# Design review: a nanobody against a Bacillota helix-turn-helix protein

The target was a helix-turn-helix protein from Bacillota.

Target sequence: MYTKRELTPFGVAVKKALIDRRMTQQELARRIGTSRQYLDLILFGQRAGTQYVTRIIKALDLRIEDNEKTA

Starting nanobody (VHH), numbered sequentially along the chain: DVQLVESGGGLVQAGGSLRLSCAASGFTIRRNSMYWGRQAPGKGREWVSGIIYPGNHIAYASSVKGRFTISRDNAKNTLYLQMNNLKPEDTALYYCVKLKDPDVDVEEALSTDGYWGQGTQVTVSS

This is the structural model for those sequences.
């Protein structure tokens, strides 16, 4: 049972990149064309945010790890 | 051609577990966002979970977070949904989804913009 929100691994990577670039989450939301609140839902894994994931990766130049191993 | 075949549904008592599978053909799941949706009788389609490409972002609907786990086996081109602590309200036809347009939110596009299989029925008795 889930009783509190936690950042997803993707959300953690985004938060770290924001710190590294001295960029706010509001500024990132503005750059990718969404609200800060909706971006927050994505980072906590409460929305898929399909149309924004690529934009976030590009805006922050995130390093994509290979996670194709068998689950 | 894109084909999705779900399996693993069944009748289970509340508190029980099931693992759903979705065998994909006609494309590589590794390079595509993949989702699970469900539809209860007399209701609209509901997004359940997704693995979003690129970045392997995983997200869950609030009603299932902490109980369901999405995963995939790229070598078998198969998507999975591990469902634990099942509740009667989880009763639905479950289907996997590949969106035709990756730039559309799945929550908006589930009923009109995707490929999905026939579904697999999950029934949770109280």
């Amino acid at each position: 049972m889930y009783t509190k929100r936690e950042l997803t691994p993707f959300g953690v990577a985004v938060k770290k990149a924001l710190i590294d670039r001295r960029m706010t989450q509001q500024e990132l939301a503005r750059r990718i064309g969404t609200s800060r609140q909706y971006l927050d839902l994505i980072l906590f894994g409460q929305r898929a945010g399909t149309q924004y994931v690529t934009r976030i990766i590009k805006a922050l130049d995130l390093r994509i790890e290979d996670n194709e191993k068998t689950a | 051609d894109v084909q999705l075949v779900e399996s693993g549904g069944g009748l289970v008592q509340a508190g029980g577990s099931l693992r759903l599978s979705c065998a994909a053909s006609g494309f590589t799941i590794r390079r595509n966002s993949m989702y699970w949706g469900r539809q209860a009788p007399g209701k609209g389609r509901e997004w359940v979970s997704g693995i979003i490409y690129p970045g392997n972002h995983i997200a869950y609907a609030s009603s299932v977070k902490g109980r369901f786990t999405i995963s995939r086996d790229n070598a078998k081109n198969t998507l999975y949904l591990q469902m634990n602590n099942l509740k009667p309200e989880d009763t639905a036809l479950y289907y996997c989804v590949k969106l035709k347009d990756p730039d559309v939110d799945v929550e908006e596009a589930l009923s009109t913009d995707g490929y999905w299989g026939q579904g697999t029925q999950v029934t949770v008795s109280s």

Nothing was measured at the bench; all structures and effects on binding were computed.

## P102S

Pro102, in the binder's CDR3, was changed to serine. Its partners were unknown, because the starting design could not be placed reliably on the target. With this substitution, the binder was predicted to grip about as tightly as before. Its placement stayed uncertain, and the starting sequence remained the working design.

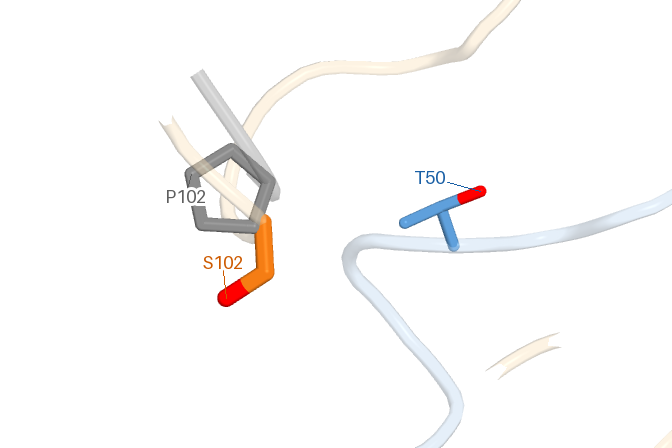
P102S near target Thr50, with the old side chain in gray, the new one in orange and the target in blue. Each close-up shows one of several predicted models, with close polar atoms joined by dashes; the discussion ignores those that don't recur across predictions.

## V106I

Binder Val106, a CDR3 residue with no established contacts, became the slightly larger isoleucine. On the model's reading, this seemed binding-neutral. No clear binding mode emerged, and valine was kept.

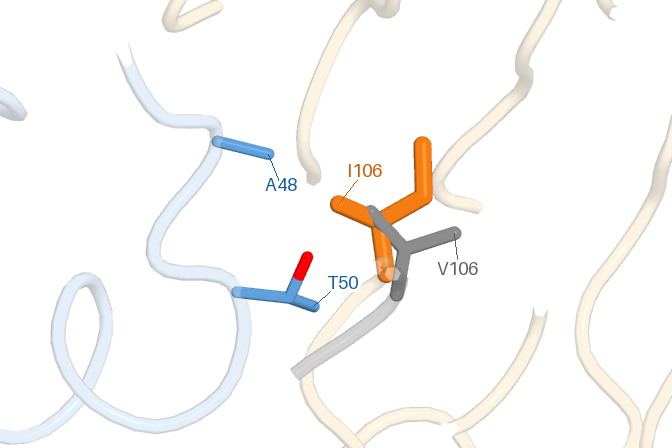
V106I with target Ala48 and Thr50.

## N56S

In the binder's CDR2, Asn56, whose partners were also unknown, was shortened to serine. Applied to the working design, N56S was predicted to leave binding about the same. The complex remained too uncertain to interpret, and asparagine stayed.

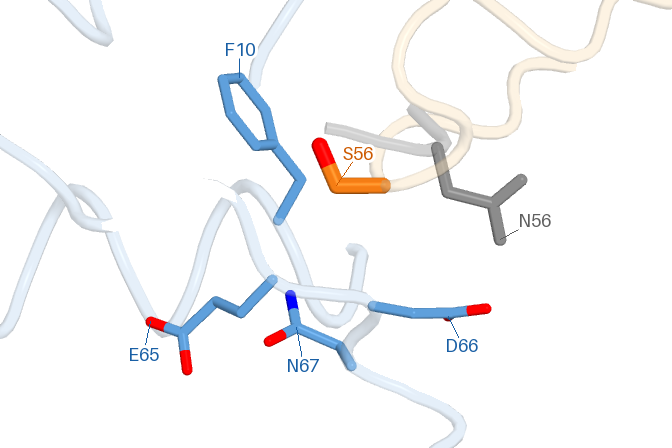
N56S with target Phe10, Glu65, Asp66 and Asn67.

## D105S

Serine replaced binder Asp105, removing a negative charge from a CDR3 position with no defined contacts. In silico, the variant's affinity declined relative to the working design. The carboxylate may have been useful, but neither structure was dependable enough to show how. The substitution was dropped.

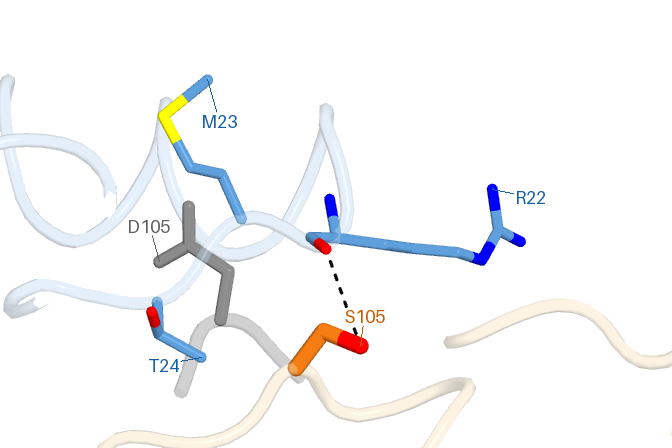
D105S with target Arg22, Met23 and Thr24, the old binder overlaid on the new pose.

## I52Y and E107D

This variant put a bulky tyrosine in place of binder Ile52 in CDR2 and shortened Glu107 in CDR3 to aspartate. Neither original residue had known partners. Once both were changed, the binder was expected to hold the target more loosely. No trustworthy contacts explained the loss or separated the two effects, and neither substitution was kept.

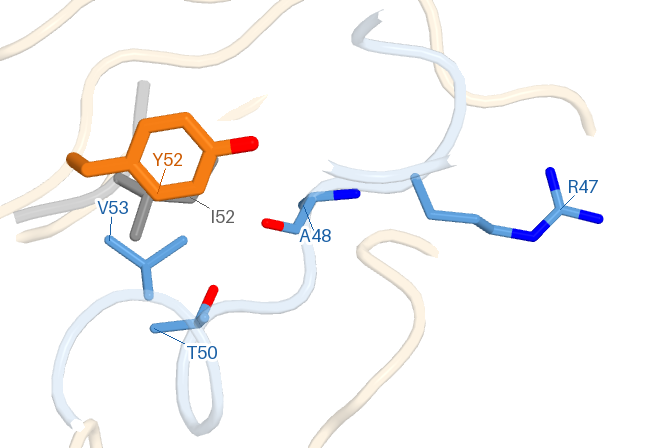
I52Y with target Arg47, Ala48, Thr50 and Val53.

## G55A and D105E

Binder Gly55 in CDR2 gained a methyl group as alanine, and Asp105 in CDR3 was lengthened to glutamate. Neither had an assignable contact beforehand. In the prediction, the pair seemed to help binding, and the variant became the working design.

The nanobody now took a well-defined position. Its Ala55 rested against target Phe10, while its Glu105 hydrogen-bonded to target Tyr38 and lay along Gly49 and Gln51. The methyl plausibly gave the aromatic ring a small nonpolar partner, and the longer acid may have reached a hydroxyl that aspartate could not. Because the substitutions arrived together, neither could be credited alone.

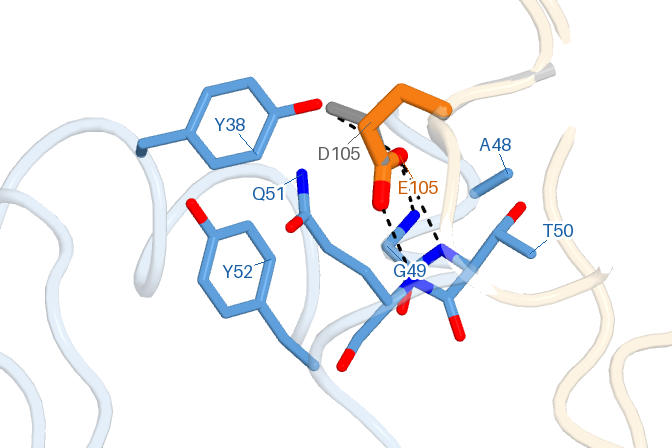
D105E with target Tyr38, Ala48, Gly49, Thr50, Gln51 and Tyr52.

## P102Q

Binder Pro102, which now grazed target Thr50 and Gln51, was changed to glutamine. Applied to the working design, P102Q favored binding in the model and was carried forward.

Gln102 settled against target Thr50, and binder Glu105 gained contact with target Tyr52. Exchanging the rigid ring for a longer, flexible side chain may have let CDR3 fit this loop more closely. Serine had made no apparent difference here, perhaps because it was too short, although it was tried before the interface was defined.

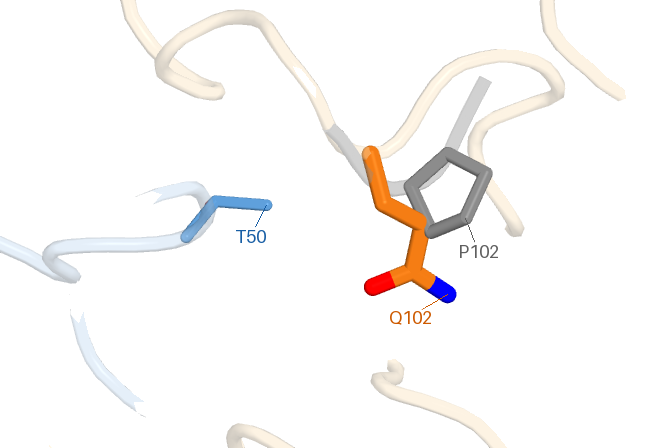
P102Q with target Thr50.

## P54F and E105D

Binder Pro54 in CDR2, which leaned on target Ile57, became phenylalanine, and Glu105 reverted to aspartate. The glutamate had been hydrogen-bonding to the target's Tyr38 and Gln51 side chains and to the backbone of Gly49, Thr50 and Gln51. Computed affinity fell far below that of the working design, and both substitutions were discarded.

The binder no longer had a clear placement. Aspartate was probably too short to sustain those bonds, which would fit the undefined complexes of the earlier Asp105 designs. Phenylalanine might also have crowded target Ile57.

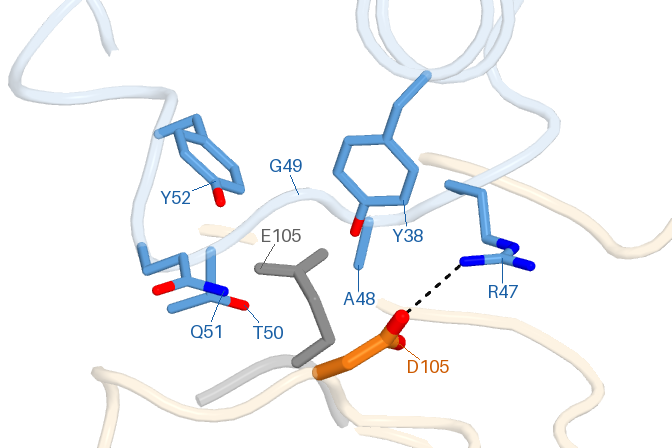
E105D with target Tyr38 and the stretch from Arg47 to Tyr52.

## L99K

Lysine replaced binder Leu99, a CDR3 residue in only marginal contact with target Thr50. With L99K made, the predicted grip was far looser, so leucine stayed. The binding mode became uncertain, which so slight a contact did not explain. Leucine may have supported the shape of CDR3 in a sheltered spot where a charge was costly.

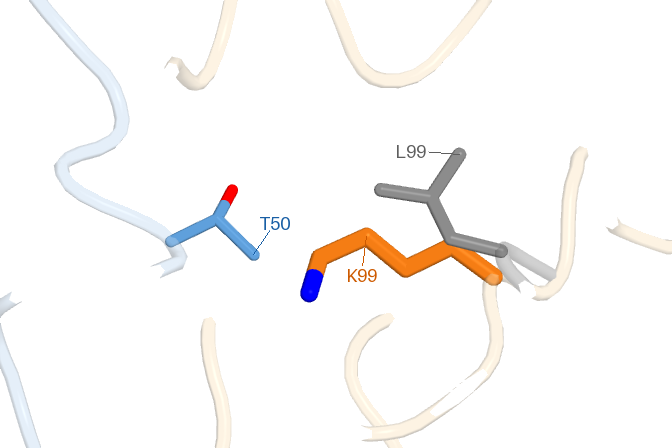
L99K with target Thr50, the variant overlaid on the earlier design's pose.

## Y35T

Binder Tyr35 in CDR1, which hydrogen-bonded to target Thr50, was changed to threonine. As modelled, this seemed to hurt binding badly, and it was not adopted. The variant could not be positioned with confidence. Threonine also carries a hydroxyl, but close to the backbone, so it probably could neither reach the target nor fill the space left by the ring.

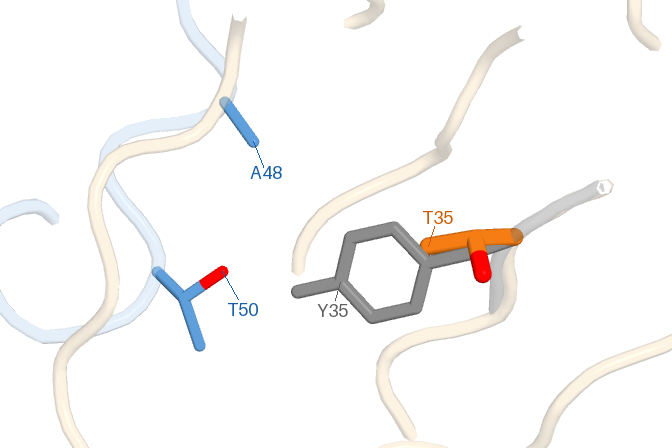
Y35T with target Ala48 and Thr50, the variant overlaid on the earlier design's pose.

## H57V

Valine replaced binder His57 in CDR2. The histidine had nestled against target Thr8, Phe10 and Ile42, hydrogen-bonding to Thr8 and the Ile42 backbone. Applied to the working design, H57V was predicted to disfavor binding strongly, and histidine was retained.

No reliable interface remained. This patch of the target mixed nonpolar surface with polar groups, and a flat imidazole likely served both, whereas valine's side chain cannot form hydrogen bonds.

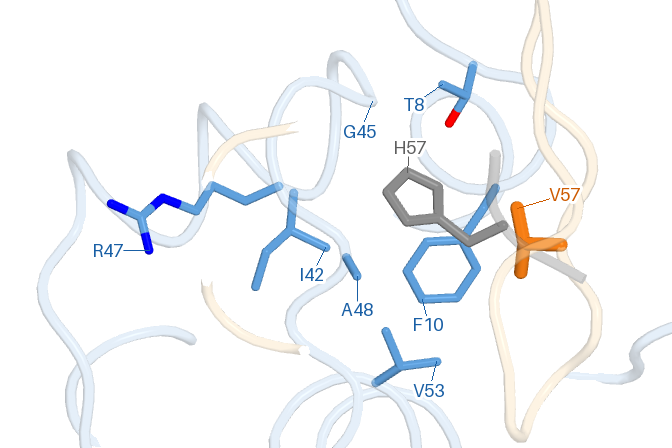
H57V with target Thr8, Phe10, Ile42, Gly45, Arg47, Ala48 and Val53.

## Y35S and Y53R

Binder Tyr35, the hydrogen-bond partner of target Thr50, became serine, while binder Tyr53 in CDR2, which brushed target Val53, became arginine. In silico, affinity declined steeply, and the working design stood.

The complex lost its definition. As with threonine, a short hydroxyl side chain at position 35 might have been enough to cause this, though a penalty from the new arginine could not be excluded.

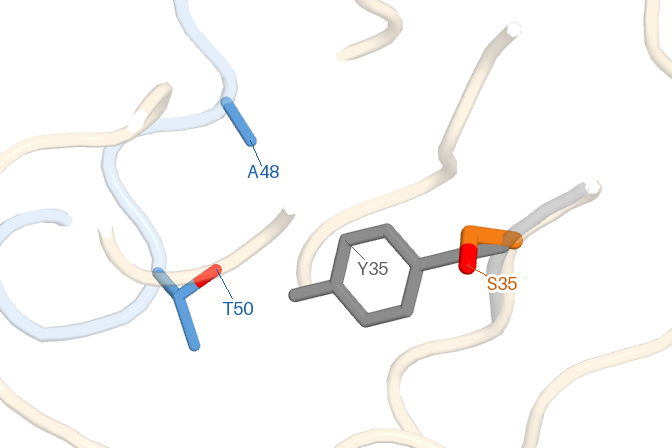
Y35S with target Ala48 and Thr50, the variant overlaid on the earlier design's pose.

## I58S

Binder Ile58 in CDR2, which skimmed target Thr8 and Gly45, was changed to serine. Once it was replaced, the binder was expected to grip more loosely, so isoleucine stayed. Serine made the same faint contacts, leaving the decline unexplained at the interface. The β-branched isoleucine may have steadied the strand carrying binder His57 and Ala59.

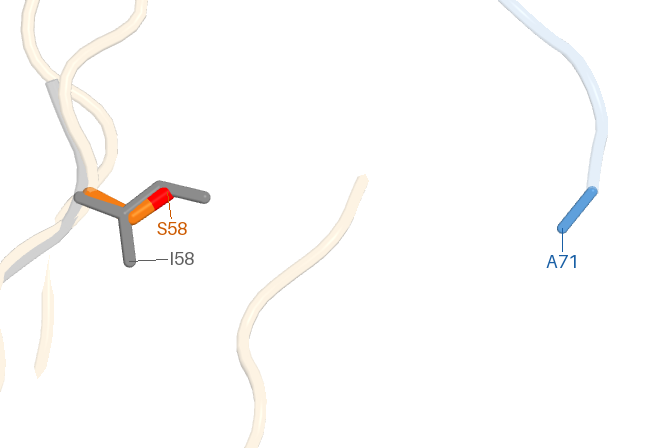
I58S with target Ala71.

## H57Y and D103L

Tyrosine replaced binder His57, the residue seated among target Thr8, Phe10 and Ile42. Leucine replaced binder Asp103 in CDR3, which lightly touched target Gln51. The pair seemed to hurt predicted binding and was set aside.

The variant's contacts could not be assigned. Tyrosine kept an aromatic ring, but its size and hydroxyl position may have prevented it from copying histidine's hydrogen bonds. The share due to D103L was unknown.

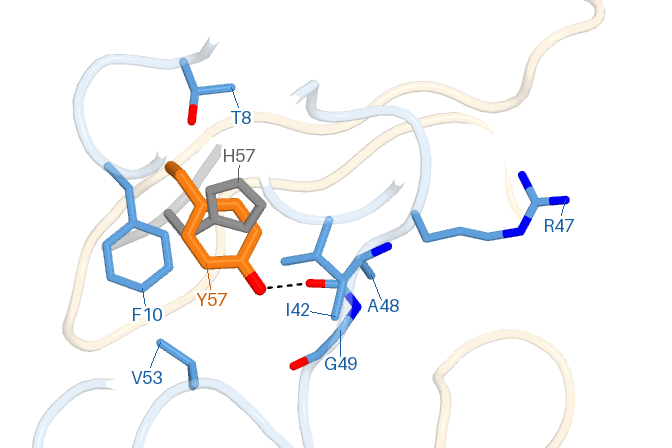
H57Y with target Thr8, Phe10, Ile42, Arg47, Ala48, Gly49 and Val53.

## E107W

Binder Glu107 in CDR3, in glancing contact with target Tyr38, Arg47 and Ala48, became tryptophan. Applied to the working design, E107W heavily disfavored modelled binding and was rejected. The binder's position again became unclear. The large indole may not have fitted beside the target loop, and any attraction between the glutamate and target Arg47 would have been lost.

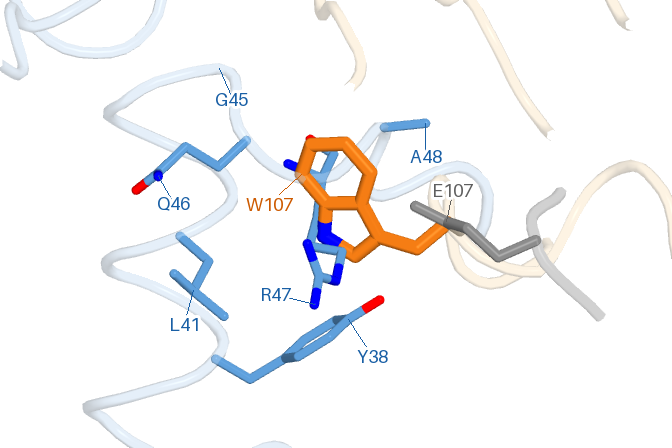
E107W with target Tyr38, Leu41 and Gly45 to Ala48, the variant overlaid on the earlier design's pose.

## A59P

Proline replaced binder Ala59, a CDR2 residue lying against target Gly45. The variant's computed affinity declined relative to the working design, and alanine was kept.

Pro59 held the contact with target Gly45 and added Arg47 and Ala48, so touching more of the target was not sufficient. Proline restricts the backbone and lacks an amide hydrogen, and strain in this strand may have outweighed the extra packing.

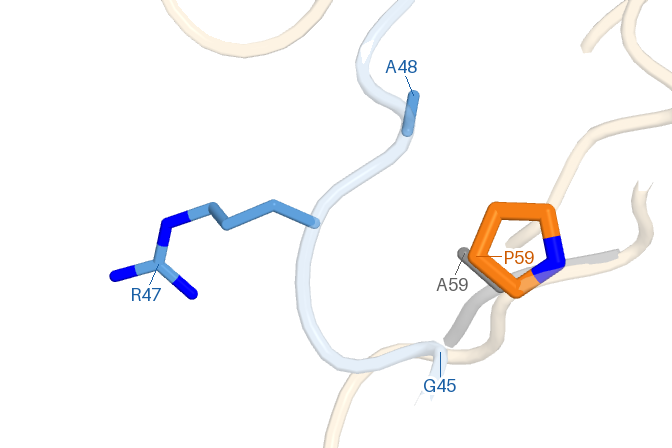
A59P with target Gly45, Arg47 and Ala48.

## D101S

Binder Asp101 in CDR3, which had no consistent contact with the target, was changed to serine. With D101S in place, the binder was predicted to grip more tightly, and this variant became the working design.

Ser101 found no lasting partner on the target either, so contacts did not account for the gain. Removing a charge from a very acidic CDR3 may have eased repulsion within the loop and favored its bound shape.

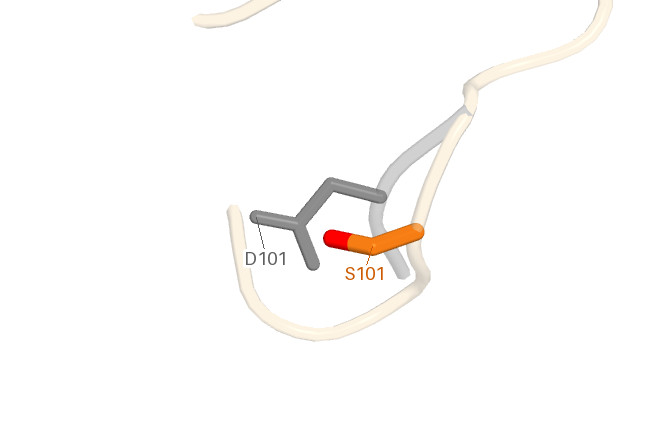
D101S, with no target residue near enough to be drawn.

## I52V

Binder Ile52 in CDR2, which sat against target Ala48 and Val53, was trimmed to valine. By the model's estimate, this seemed to help binding, and it was carried forward.

Val52 kept both partners, and binder Glu107 gained a hydrogen bond to the backbone of target Ala48. The smaller side chain may have let the target loop settle closer. Limited room here would also fit the earlier decline with tyrosine, although that variant included E107D.

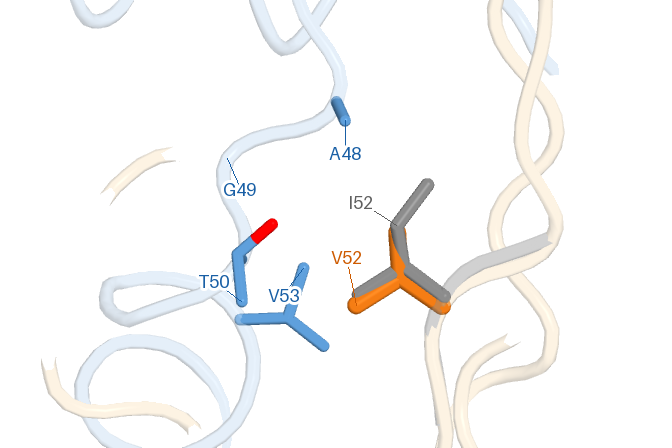
I52V with target Ala48, Gly49, Thr50 and Val53.

## Y53L and V104I

Binder Tyr53 in CDR2, at the fringe of target Val53 and Thr54, became leucine. Binder Val104 in CDR3, just touching target Thr50 and Gln51, became isoleucine. In silico, affinity was on par with the working design, which was left unchanged.

Both new residues made the same light contacts, suggesting some tolerance at these edge positions. Binder Glu105 gained packing with target Thr50, while binder Glu107 lost its packing with target Arg47 and its bond to the Ala48 backbone. These shifts may have offset one another.

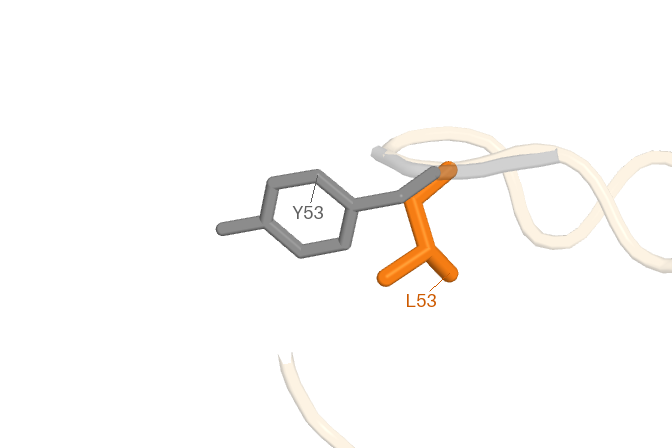
Y53L, with no target residue near enough to be drawn.

## The design with I52V, G55A, D101S, P102Q and D105E

The best design overall carried these five substitutions. It was predicted to bind far better than the starting nanobody, with a confidently modelled interface.

Final sequence: DVQLVESGGGLVQAGGSLRLSCAASGFTIRRNSMYWGRQAPGKGREWVSGIVYPANHIAYASSVKGRFTISRDNAKNTLYLQMNNLKPEDTALYYCVKLKSQDVEVEEALSTDGYWGQGTQVTVSS

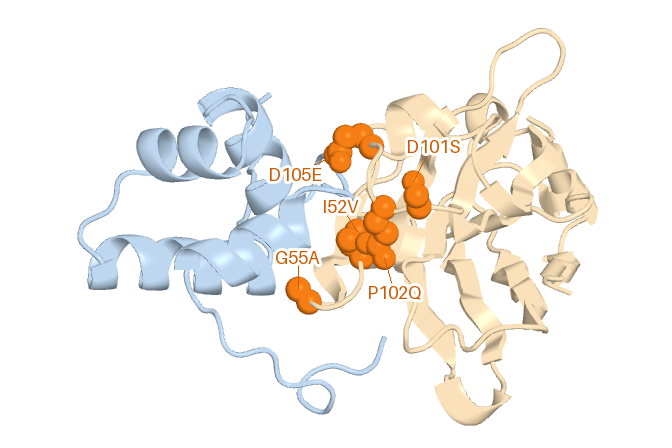
The whole final complex, with the target in pale blue, the binder in pale orange and the side chains that differ from the start as orange spheres.

## What the predictions favored against this target

The predictions favored polar groups long enough to reach the target's Gly45 to Gln51 loop. Glutamate at binder position 105 bonded to target Tyr38, Gln51 and the backbone from Gly49 to Gln51. Binder Tyr35 bonded to target Thr50, and binder Glu107 met target Arg47 and the Ala48 backbone. Framework residues also took part, though none was varied: Trp47 lay against target Gln46 to Ala48, Tyr60 made a main-chain bond with target Gly45, and Lys65 bonded to the backbone of target Phe44.

In CDR2, they favored histidine at position 57, for the target's Thr8, Phe10 and Ile42 patch, with compact nonpolar residues around it. Binder Val52 suited target Ala48 and Val53, while Pro54, Ala55 and Ala59 met target Ile57, Phe10 and Gly45, respectively. In CDR3, glutamine was preferred at 102, beside target Thr50. Binder Ile58, Leu99 and Ser101 were favored despite little or no target contact.

On the binder side, the predictions argued against short side chains at 35 and 105, replacing His57, lysine at 99, serine at 58, proline at 59 and tryptophan at 107. Large aromatics at 52 and 54 also looked unpromising, though each was tried only alongside another substitution.